# Replacing residues in a minibinder against TsaE

The target was the tRNA threonylcarbamoyladenosine biosynthesis protein TsaE from Mycobacteriales.

Target sequence: MAQQRRELPTVEDTEALGRELSADLTAGDLVVLDGPLGAGKTALTRGIADGLGVQGRVSSPTFVIARQHRAGAAAGAVPMVHVDAYRLGGDLDELDALDLDTDLQHAVVVVEWGLGVVEHLADRHLRVRLSREPESDVRTAVWEWVE

Starting minibinder: MRVLRILRALLRRNPRRKSLPVDFEALEAGISRSERGRELRRVIREFMERNGINSDRVVLTREGMEALIRYIEEAMR

Folding the sequences together gives this model.
Amino acid sequence: MAQQRRELPTVEDTEALGRELSADLTAGDLVVLDGPLGAGKTALTRGIADGLGVQGRVSSPTFVIARQHRAGAAAGAVPMVHVDAYRLGGDLDELDALDLDTDLQHAVVVVEWGLGVVEHLADRHLRVRLSREPESDVRTAVWEWVE
Amino acid sequence: MRVLRILRALLRRNPRRKSLPVDFEALEAGISRSERGRELRRVIREFMERNGINSDRVVLTREGMEALIRYIEEAMR
Repeated sequence: MAQQRRELPTVEDTEALGRELSADLTAGDLVVLDGPLGAGKTALTRGIADGLGVQGRVSSPTFVIARQHRAGAAAGAVPMVHVDAYRLGGDLDELDALDLDTDLQHAVVVVEWGLGVVEHLADRHLRVRLSREPESDVRTAVWEWVE
Repeated sequence: MRVLRILRALLRRNPRRKSLPVDFEALEAGISRSERGRELRRVIREFMERNGINSDRVVLTREGMEALIRYIEEAMR
């Protein structure tokens, strides 16, 4: 339950944190990313995906709410489902329609903008809160496992 | 065109849904191997590339589905 904190001066630092966090993730784990636009949620997701060994590039395309990234060829690779819940506006029926509890049976599920709406999908989740100071390009990440 | 009928049916069947699942691999598997079918596959993949869609199994917004339909209609006309 210990909350951890790190300053992230560059996008590469955000991606490196994602790779570091992935070492503790396996199928069934839910990651909830919170923070304003431009705070690095997608960059963190890229790092997680890289560490999990998934196929395909991670991006945040305009028209896509969810996408499945299959595990790559490396031993121990874990598939990931990447969700951007912003457009769902907290609508629980829309979340249920995504069937994320099924995805959790075989994948890590990473949800951007999911705070307050997706936590019930798992017994525990990794919460990551990203922020940036006004007048600075440096991001800050605060994360903890929440049970 | 069968692809357009499928996509439009998804929009009509789910009028209040904000999210629409699409399996591009499955959609393309139903397209003929004719010259026109190959053109349709290229058009679909072009749409995906232009919009940063690099996975075959996605959930699109309604706006995304409508944009896909419009792109196919314009390109295949």

Every structure and binding effect described here was computed, not measured.

## 1. E63D

E63, in the binder's fourth helix, only grazed the target's F63. The E63D mutant was predicted to engage the target about as strongly as the starting design, which remained the baseline. The shorter aspartate settled against F63 but kept the same charge, perhaps explaining why little changed.

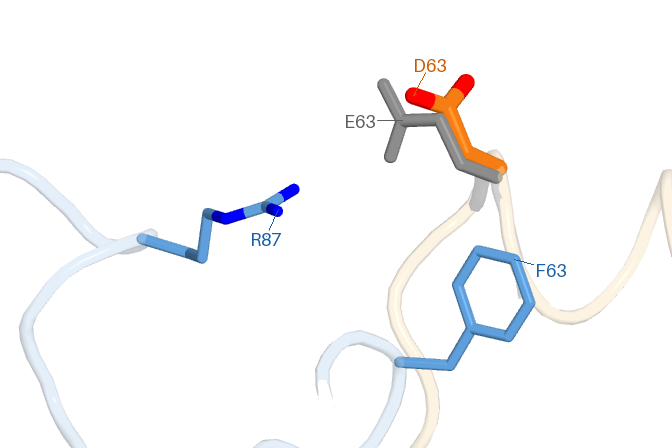
E63D near the target's F63 and R87, with the old side chain gray, the new one orange and target residues blue. These views use one predicted model apiece and draw its polar contacts as dashes; the description keeps to bonds found in a majority of the models.

## 2. G52E

The binder's loop residue G52 lay in light contact with the target's S59, P61 and R67. Adopting G52E was predicted to tighten the hold, and this became the baseline. Glutamate rested against the target's P61, probably supplying contact surface that glycine could not.

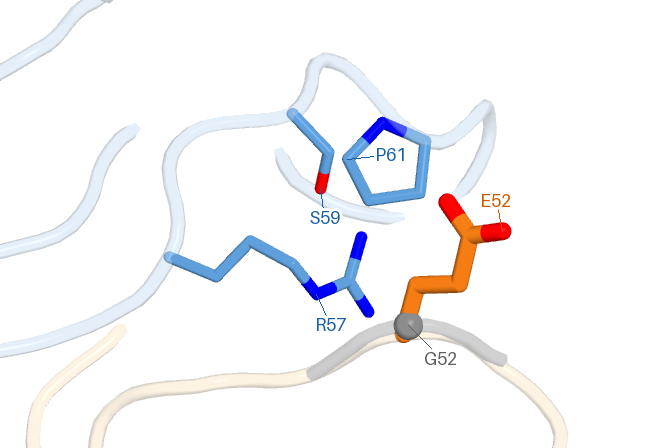
G52E beside the target's R57, S59 and P61.

## 3. K18L+N51W+R57H+T61K

The binder's loop residue K18 formed a salt bridge with the target's D91 and contacted E94, while its N51, in helix 3, leaned on F63. In the binder's second strand, R57 and T61 made backbone hydrogen bonds to the target's Q68 and F63, respectively.

With these replacements, the modelled binder held the target far less firmly, and no reliable pose emerged. Lysine at 61 may have been crowded and repelled by the target's nearby R87, though any of the replacements could have contributed.

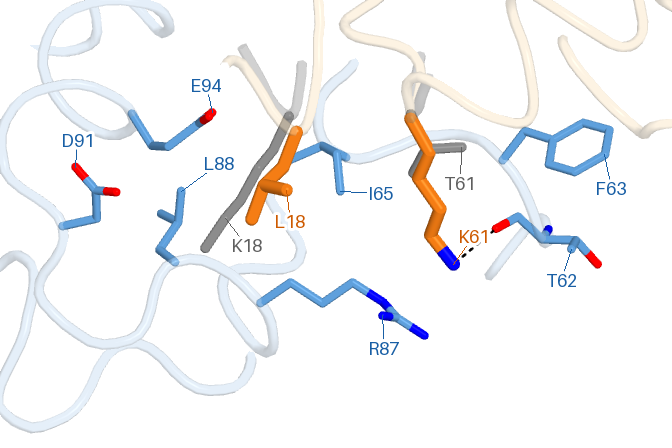
T61K and K18L with the target's F63, R87, D91 and E94.

## 4. E52D+S55M+R57Q+A67G

The binder's E52 touched the target's P61, its S55 and R57 hydrogen-bonded to the backbone of Q68, and its A67 sat against F63. The predicted consequence for complex formation was a loss.

D52 gained a salt bridge to the target's R57, and M55 lay against the target's R67 and H69. However, both bonds to Q68 disappeared and glycine lost touch with F63, which may have outweighed the gains.

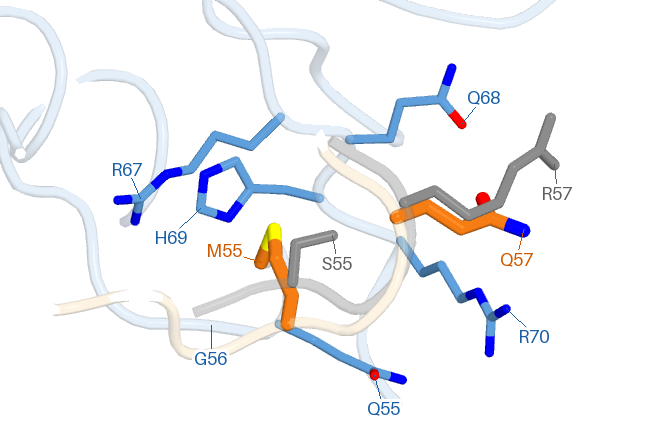
S55M and R57Q near the target's R67, Q68, H69 and R70.

## 5. K18T+N51A+R57Q+V58D

Alongside the binder's K18, N51 and R57, this mutant changed V58, a strand residue resting on the target's R67. Predicted binding got much worse, with no dependable pose. Threonine could not reproduce lysine's salt bridge to the target's D91, and aspartate suits strands poorly, so either might have mattered.

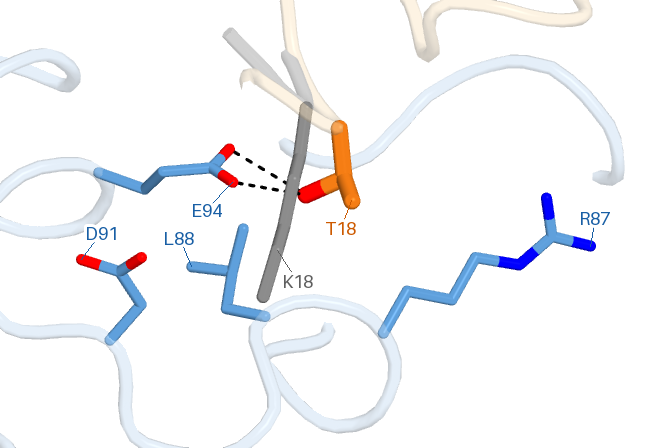
K18T among the target's R87, L88, D91 and E94.

## 6. K18R+E25W+L60F+T61H

The binder's K18 and E25 formed salt bridges to the target's D91 and R70. Its L60 brushed the target's F63, V64 and I65, while T61 nestled against F63, I65 and R87.

The model indicated severely impaired binding and found no convincing pose. Adjacent rings at 60 and 61 may have crowded the paired strands, although neither was tested alone.

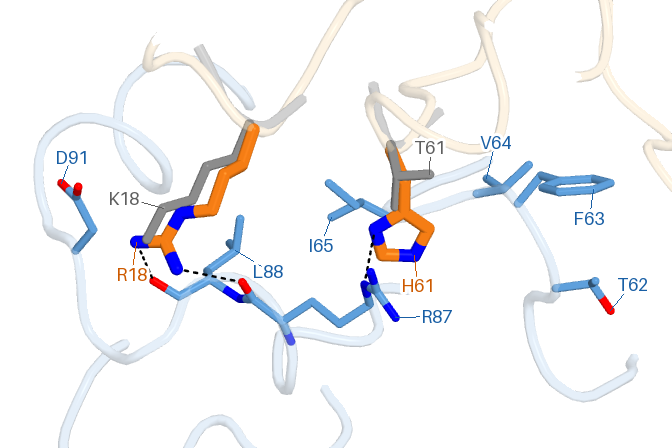
K18R and T61H with the target's F63, I65, R87 and D91.

## 7. K18R+S19L+N54D+V59I

The binder's K18 and S19 both hydrogen-bonded to the target's E94, and its N54 bonded to R57 and S59. The binder's V59 paired through its backbone with the target's I65 and A66 and touched L98.

This mutant was predicted to engage the target far less strongly than the baseline. Yet R18 and D54 made salt bridges, L19 found hydrophobic partners, and I59 kept the pairing. Elsewhere, the binder's R17 lost a salt bridge to E94 and its E52 left P61, but the contacts did not clearly explain so large a drop.

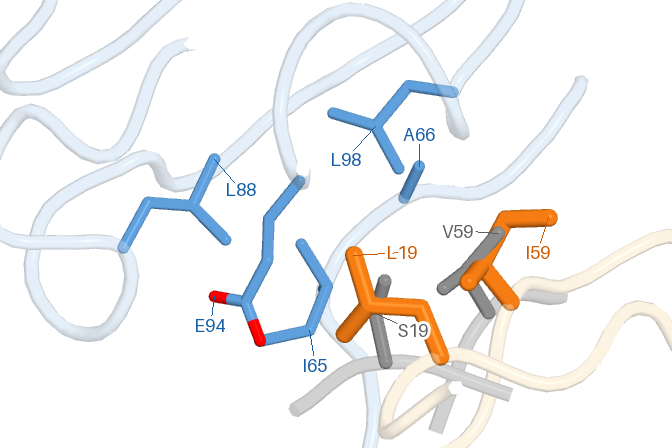
V59I and S19L beside the target's I65, A66, E94 and L98.

## 8. T61P

The binder's T61 shared a backbone hydrogen bond with the target's F63, and its side chain met F63, I65 and R87. Adopting T61P was predicted to weaken the hold drastically, leaving no trustworthy pose. Proline lacks an amide hydrogen and restricts the backbone, so it probably disrupted the strand pairing.

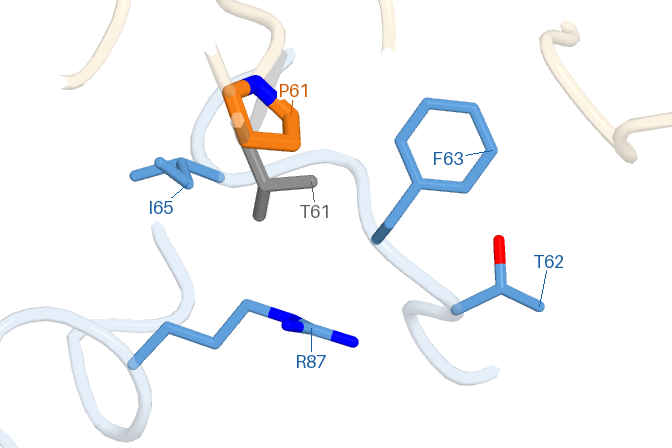
T61P next to the target's T62, F63, I65 and R87.

## 9. R16G

The binder's loop residue R16 scarcely reached the target's E94. With R16G, the binder was expected to hold the target about as firmly, and the baseline stayed.

Glycine was just as peripheral. The binder's S19 lost its hydrogen bonds to E94, while its R17 gained one to the backbone of D93 and its F47 met F63. These shifts may have balanced out.

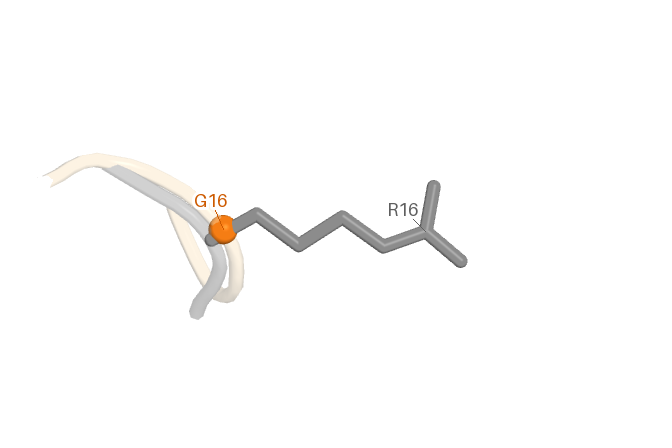
R16G, with no target residue close enough to draw.

## 10. K18I+N54D+L60I+G64V

The binder's K18 bridged to the target's D91, its N54 bonded to R57 and S59, and its L60 and G64 skimmed F63. For complex formation, the computed result was a large loss.

I18 and I60 found nonpolar contacts, and the binder's new V64 pressed on the target's F63, possibly displacing the binder's A67, which lost that contact. The D91 salt bridge and the bond to the target's R57 also vanished, leaving several plausible causes.

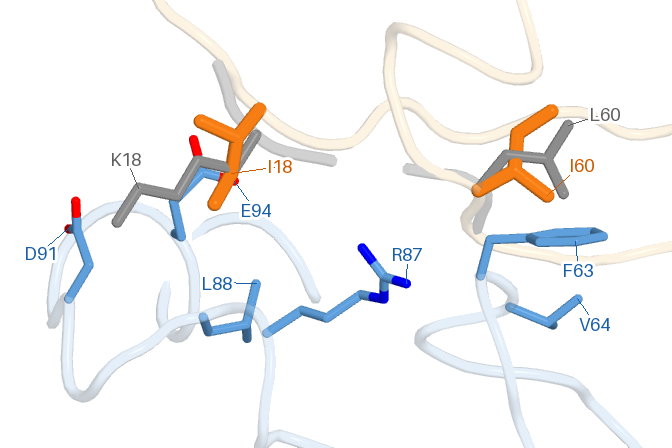
K18I and L60I with the target's F63, V64, L88, D91 and E94.

## 11. K18D+R57A+V58A+E63K

In this baseline, the binder's K18 and E63 formed salt bridges with the target's D91 and R87, while its R57 and V58 lay along Q68 and R67. Predicted binding became far worse, and no credible pose appeared. Both charge reversals would have put like charges together, a likely cost that could not be separated from trimming the strand.

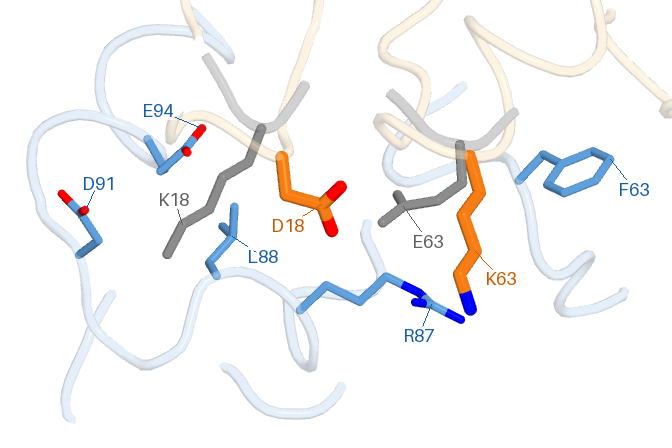
K18D and E63K near the target's F63, R87, D91 and E94.

## 12. S19D+E52D+L60Q+E63Q

The binder's S19 bonded to the target's E94, its E52 rested on P61, its L60 lay near V64, and its E63 paired with R87. Modelling gave greatly impaired binding without a reliable pose. Aspartate at 19 may have repelled the target's E94, while neutral glutamine at 63 could not sustain a salt bridge.

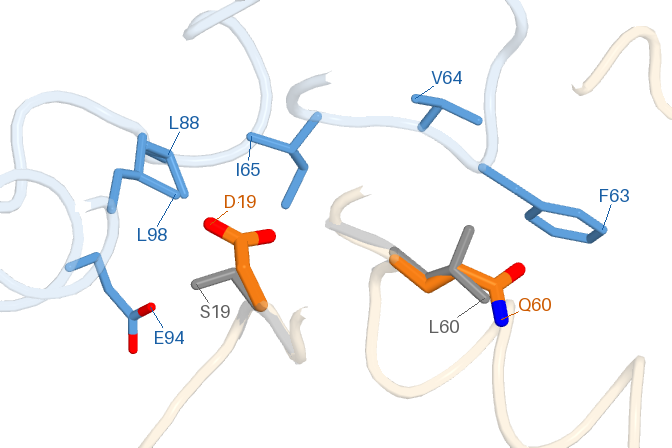
S19D and L60Q, laid onto the baseline's pose, near the target's F63, V64, I65 and E94.

## 13. S55E+L60M+T61A+M65A

The binder's S55 bonded to the backbone of the target's Q68, its L60 grazed F63, and its T61 touched F63, I65 and R87. Its M65, in helix 4, made no lasting target contact. This mutant was predicted to engage the target more strongly and became the baseline.

E55 formed a salt bridge with the target's R67, M60 lay against F63, and A61 preserved the backbone pairing. The binder's E52 gained hydrogen bonds to S59 and R67, although its E25 lost the bridge to R70. Better charge matching and packing probably helped, but no replacement could be credited alone.

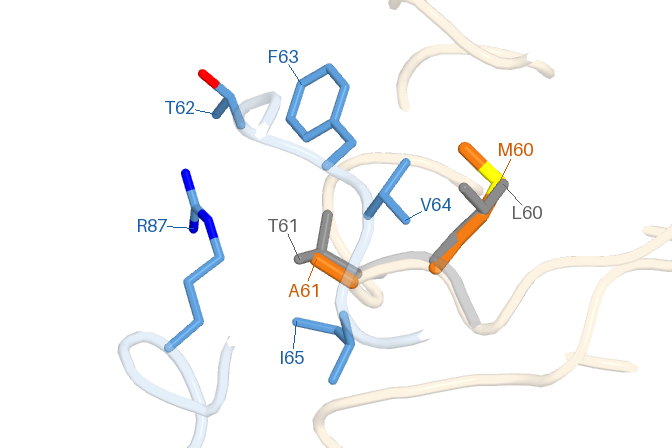
T61A and L60M beside the target's F63, V64, I65 and R87.

## 14. R17I+K18V+N51Y+A61S

The binder's R17 now only brushed the target's E94, and its K18 lay against L88 and E94. Its N51 was lightly touching F63, while A61 sat on F63 and I65. Adopting these replacements was predicted to loosen the hold greatly.

I17 and V18 contacted the target's E94, and Y51 met F63. S61 kept its backbone bond but no longer packed against F63, and the binder's E52 left P61. Removing positive charges beside an acidic patch may also have hurt.

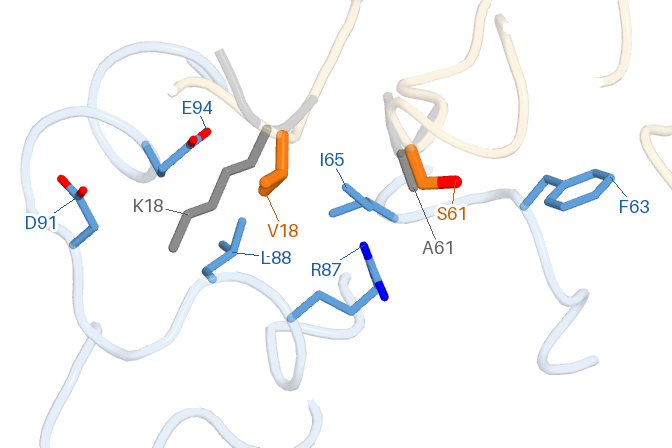
K18V and A61S with the target's F63, I65, L88 and E94.

## 15. R16M+N51Q+V59M+E63A

The binder's R16 and N51 made only glancing contacts. Its V59 was seated against the target's I65, A66 and L98, and its E63 touched F63 and bridged to R87.

With this set, the modelled binder held the target much less firmly and had no convincing pose. Methionine may have fitted valine's site poorly, and alanine at 63 could not form the salt bridge.

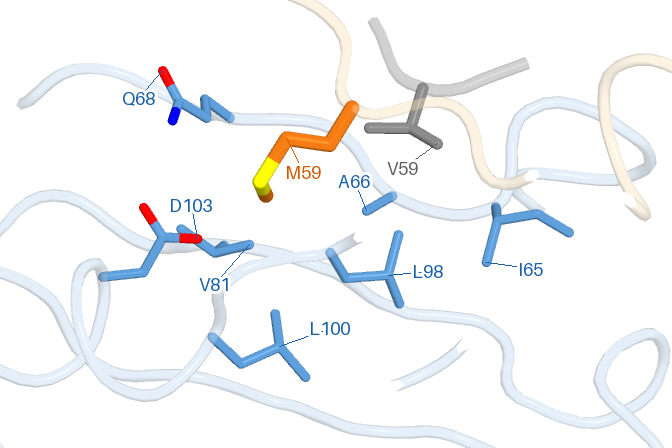
V59M among the target's I65, A66, Q68 and L98.

## 16. R33D+E39R+R57S+V58I

The binder's R33 and E39 had no steady contact with the target. Its R57 now sat close to the target's similarly charged R70, and its V58 skimmed V64, A66 and R67. The predicted effect on complex formation was a gain, so these replacements were kept.

Serine removed the close pair of positive charges, I58 packed against the target's V64, and the binder's K18 gained a hydrogen bond to the backbone of L88. D33 and R39 stayed clear of the target. Less repulsion and fuller packing were plausible reasons, though neither was isolated.

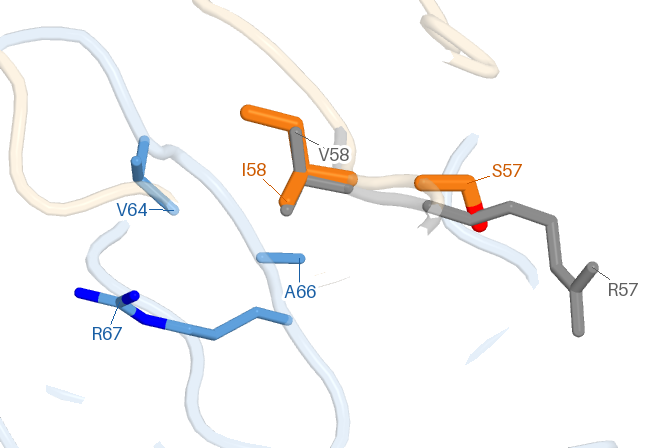
V58I and R57S near the target's V64, A66 and R67.

## What the target wants from a binder

The best design carried R33D+E39R+G52E+S55E+R57S+V58I+L60M+T61A+M65A. It was predicted to bind far better than the start, with a confidently modelled interface.

Final minibinder: MRVLRILRALLRRNPRRKSLPVDFEALEAGISDSERGRRLRRVIREFMERNEINEDSIVMAREGAEALIRYIEEAMR

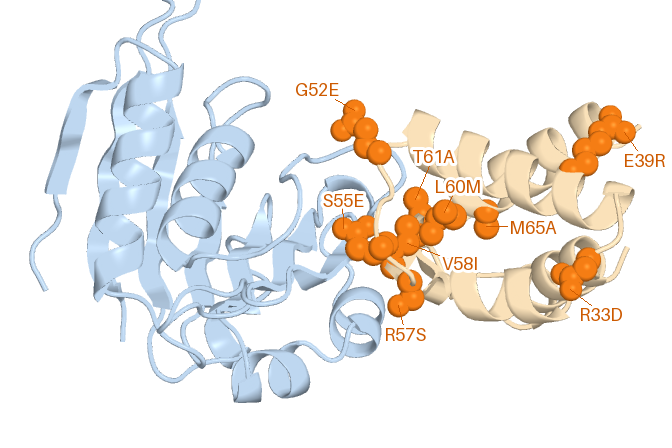
The final complex, with the target pale blue, the binder pale orange and side chains that differ from the start as orange spheres.

The predictions favored a binder strand whose V59 and A61 paired through the backbone with the target's F63, I65 and A66. Valine suited 59, and alanine or threonine suited 61. Proline there was highly damaging on its own, while bulky residues at 61 appeared only in mutants that fared badly. Around this strand, the binder's F47, N51 and A67 enclosed the target's F63, and its I53 and I58 covered V64.

The models also favored matched charges: glutamates at binder positions 55 and 63 facing the target's R67 and R87, and basic R17 and K18 beside its E94. Every mutant replacing K18 fared much worse, even with arginine, though always alongside other replacements. Glutamate at binder position 52, against the target's P61, was the only gain traced to a single replacement.

Overall, the predictions favored keeping the strand pairing intact and avoiding positive charges beside the target's R70 and R87, or negative ones beside its D91 and E94.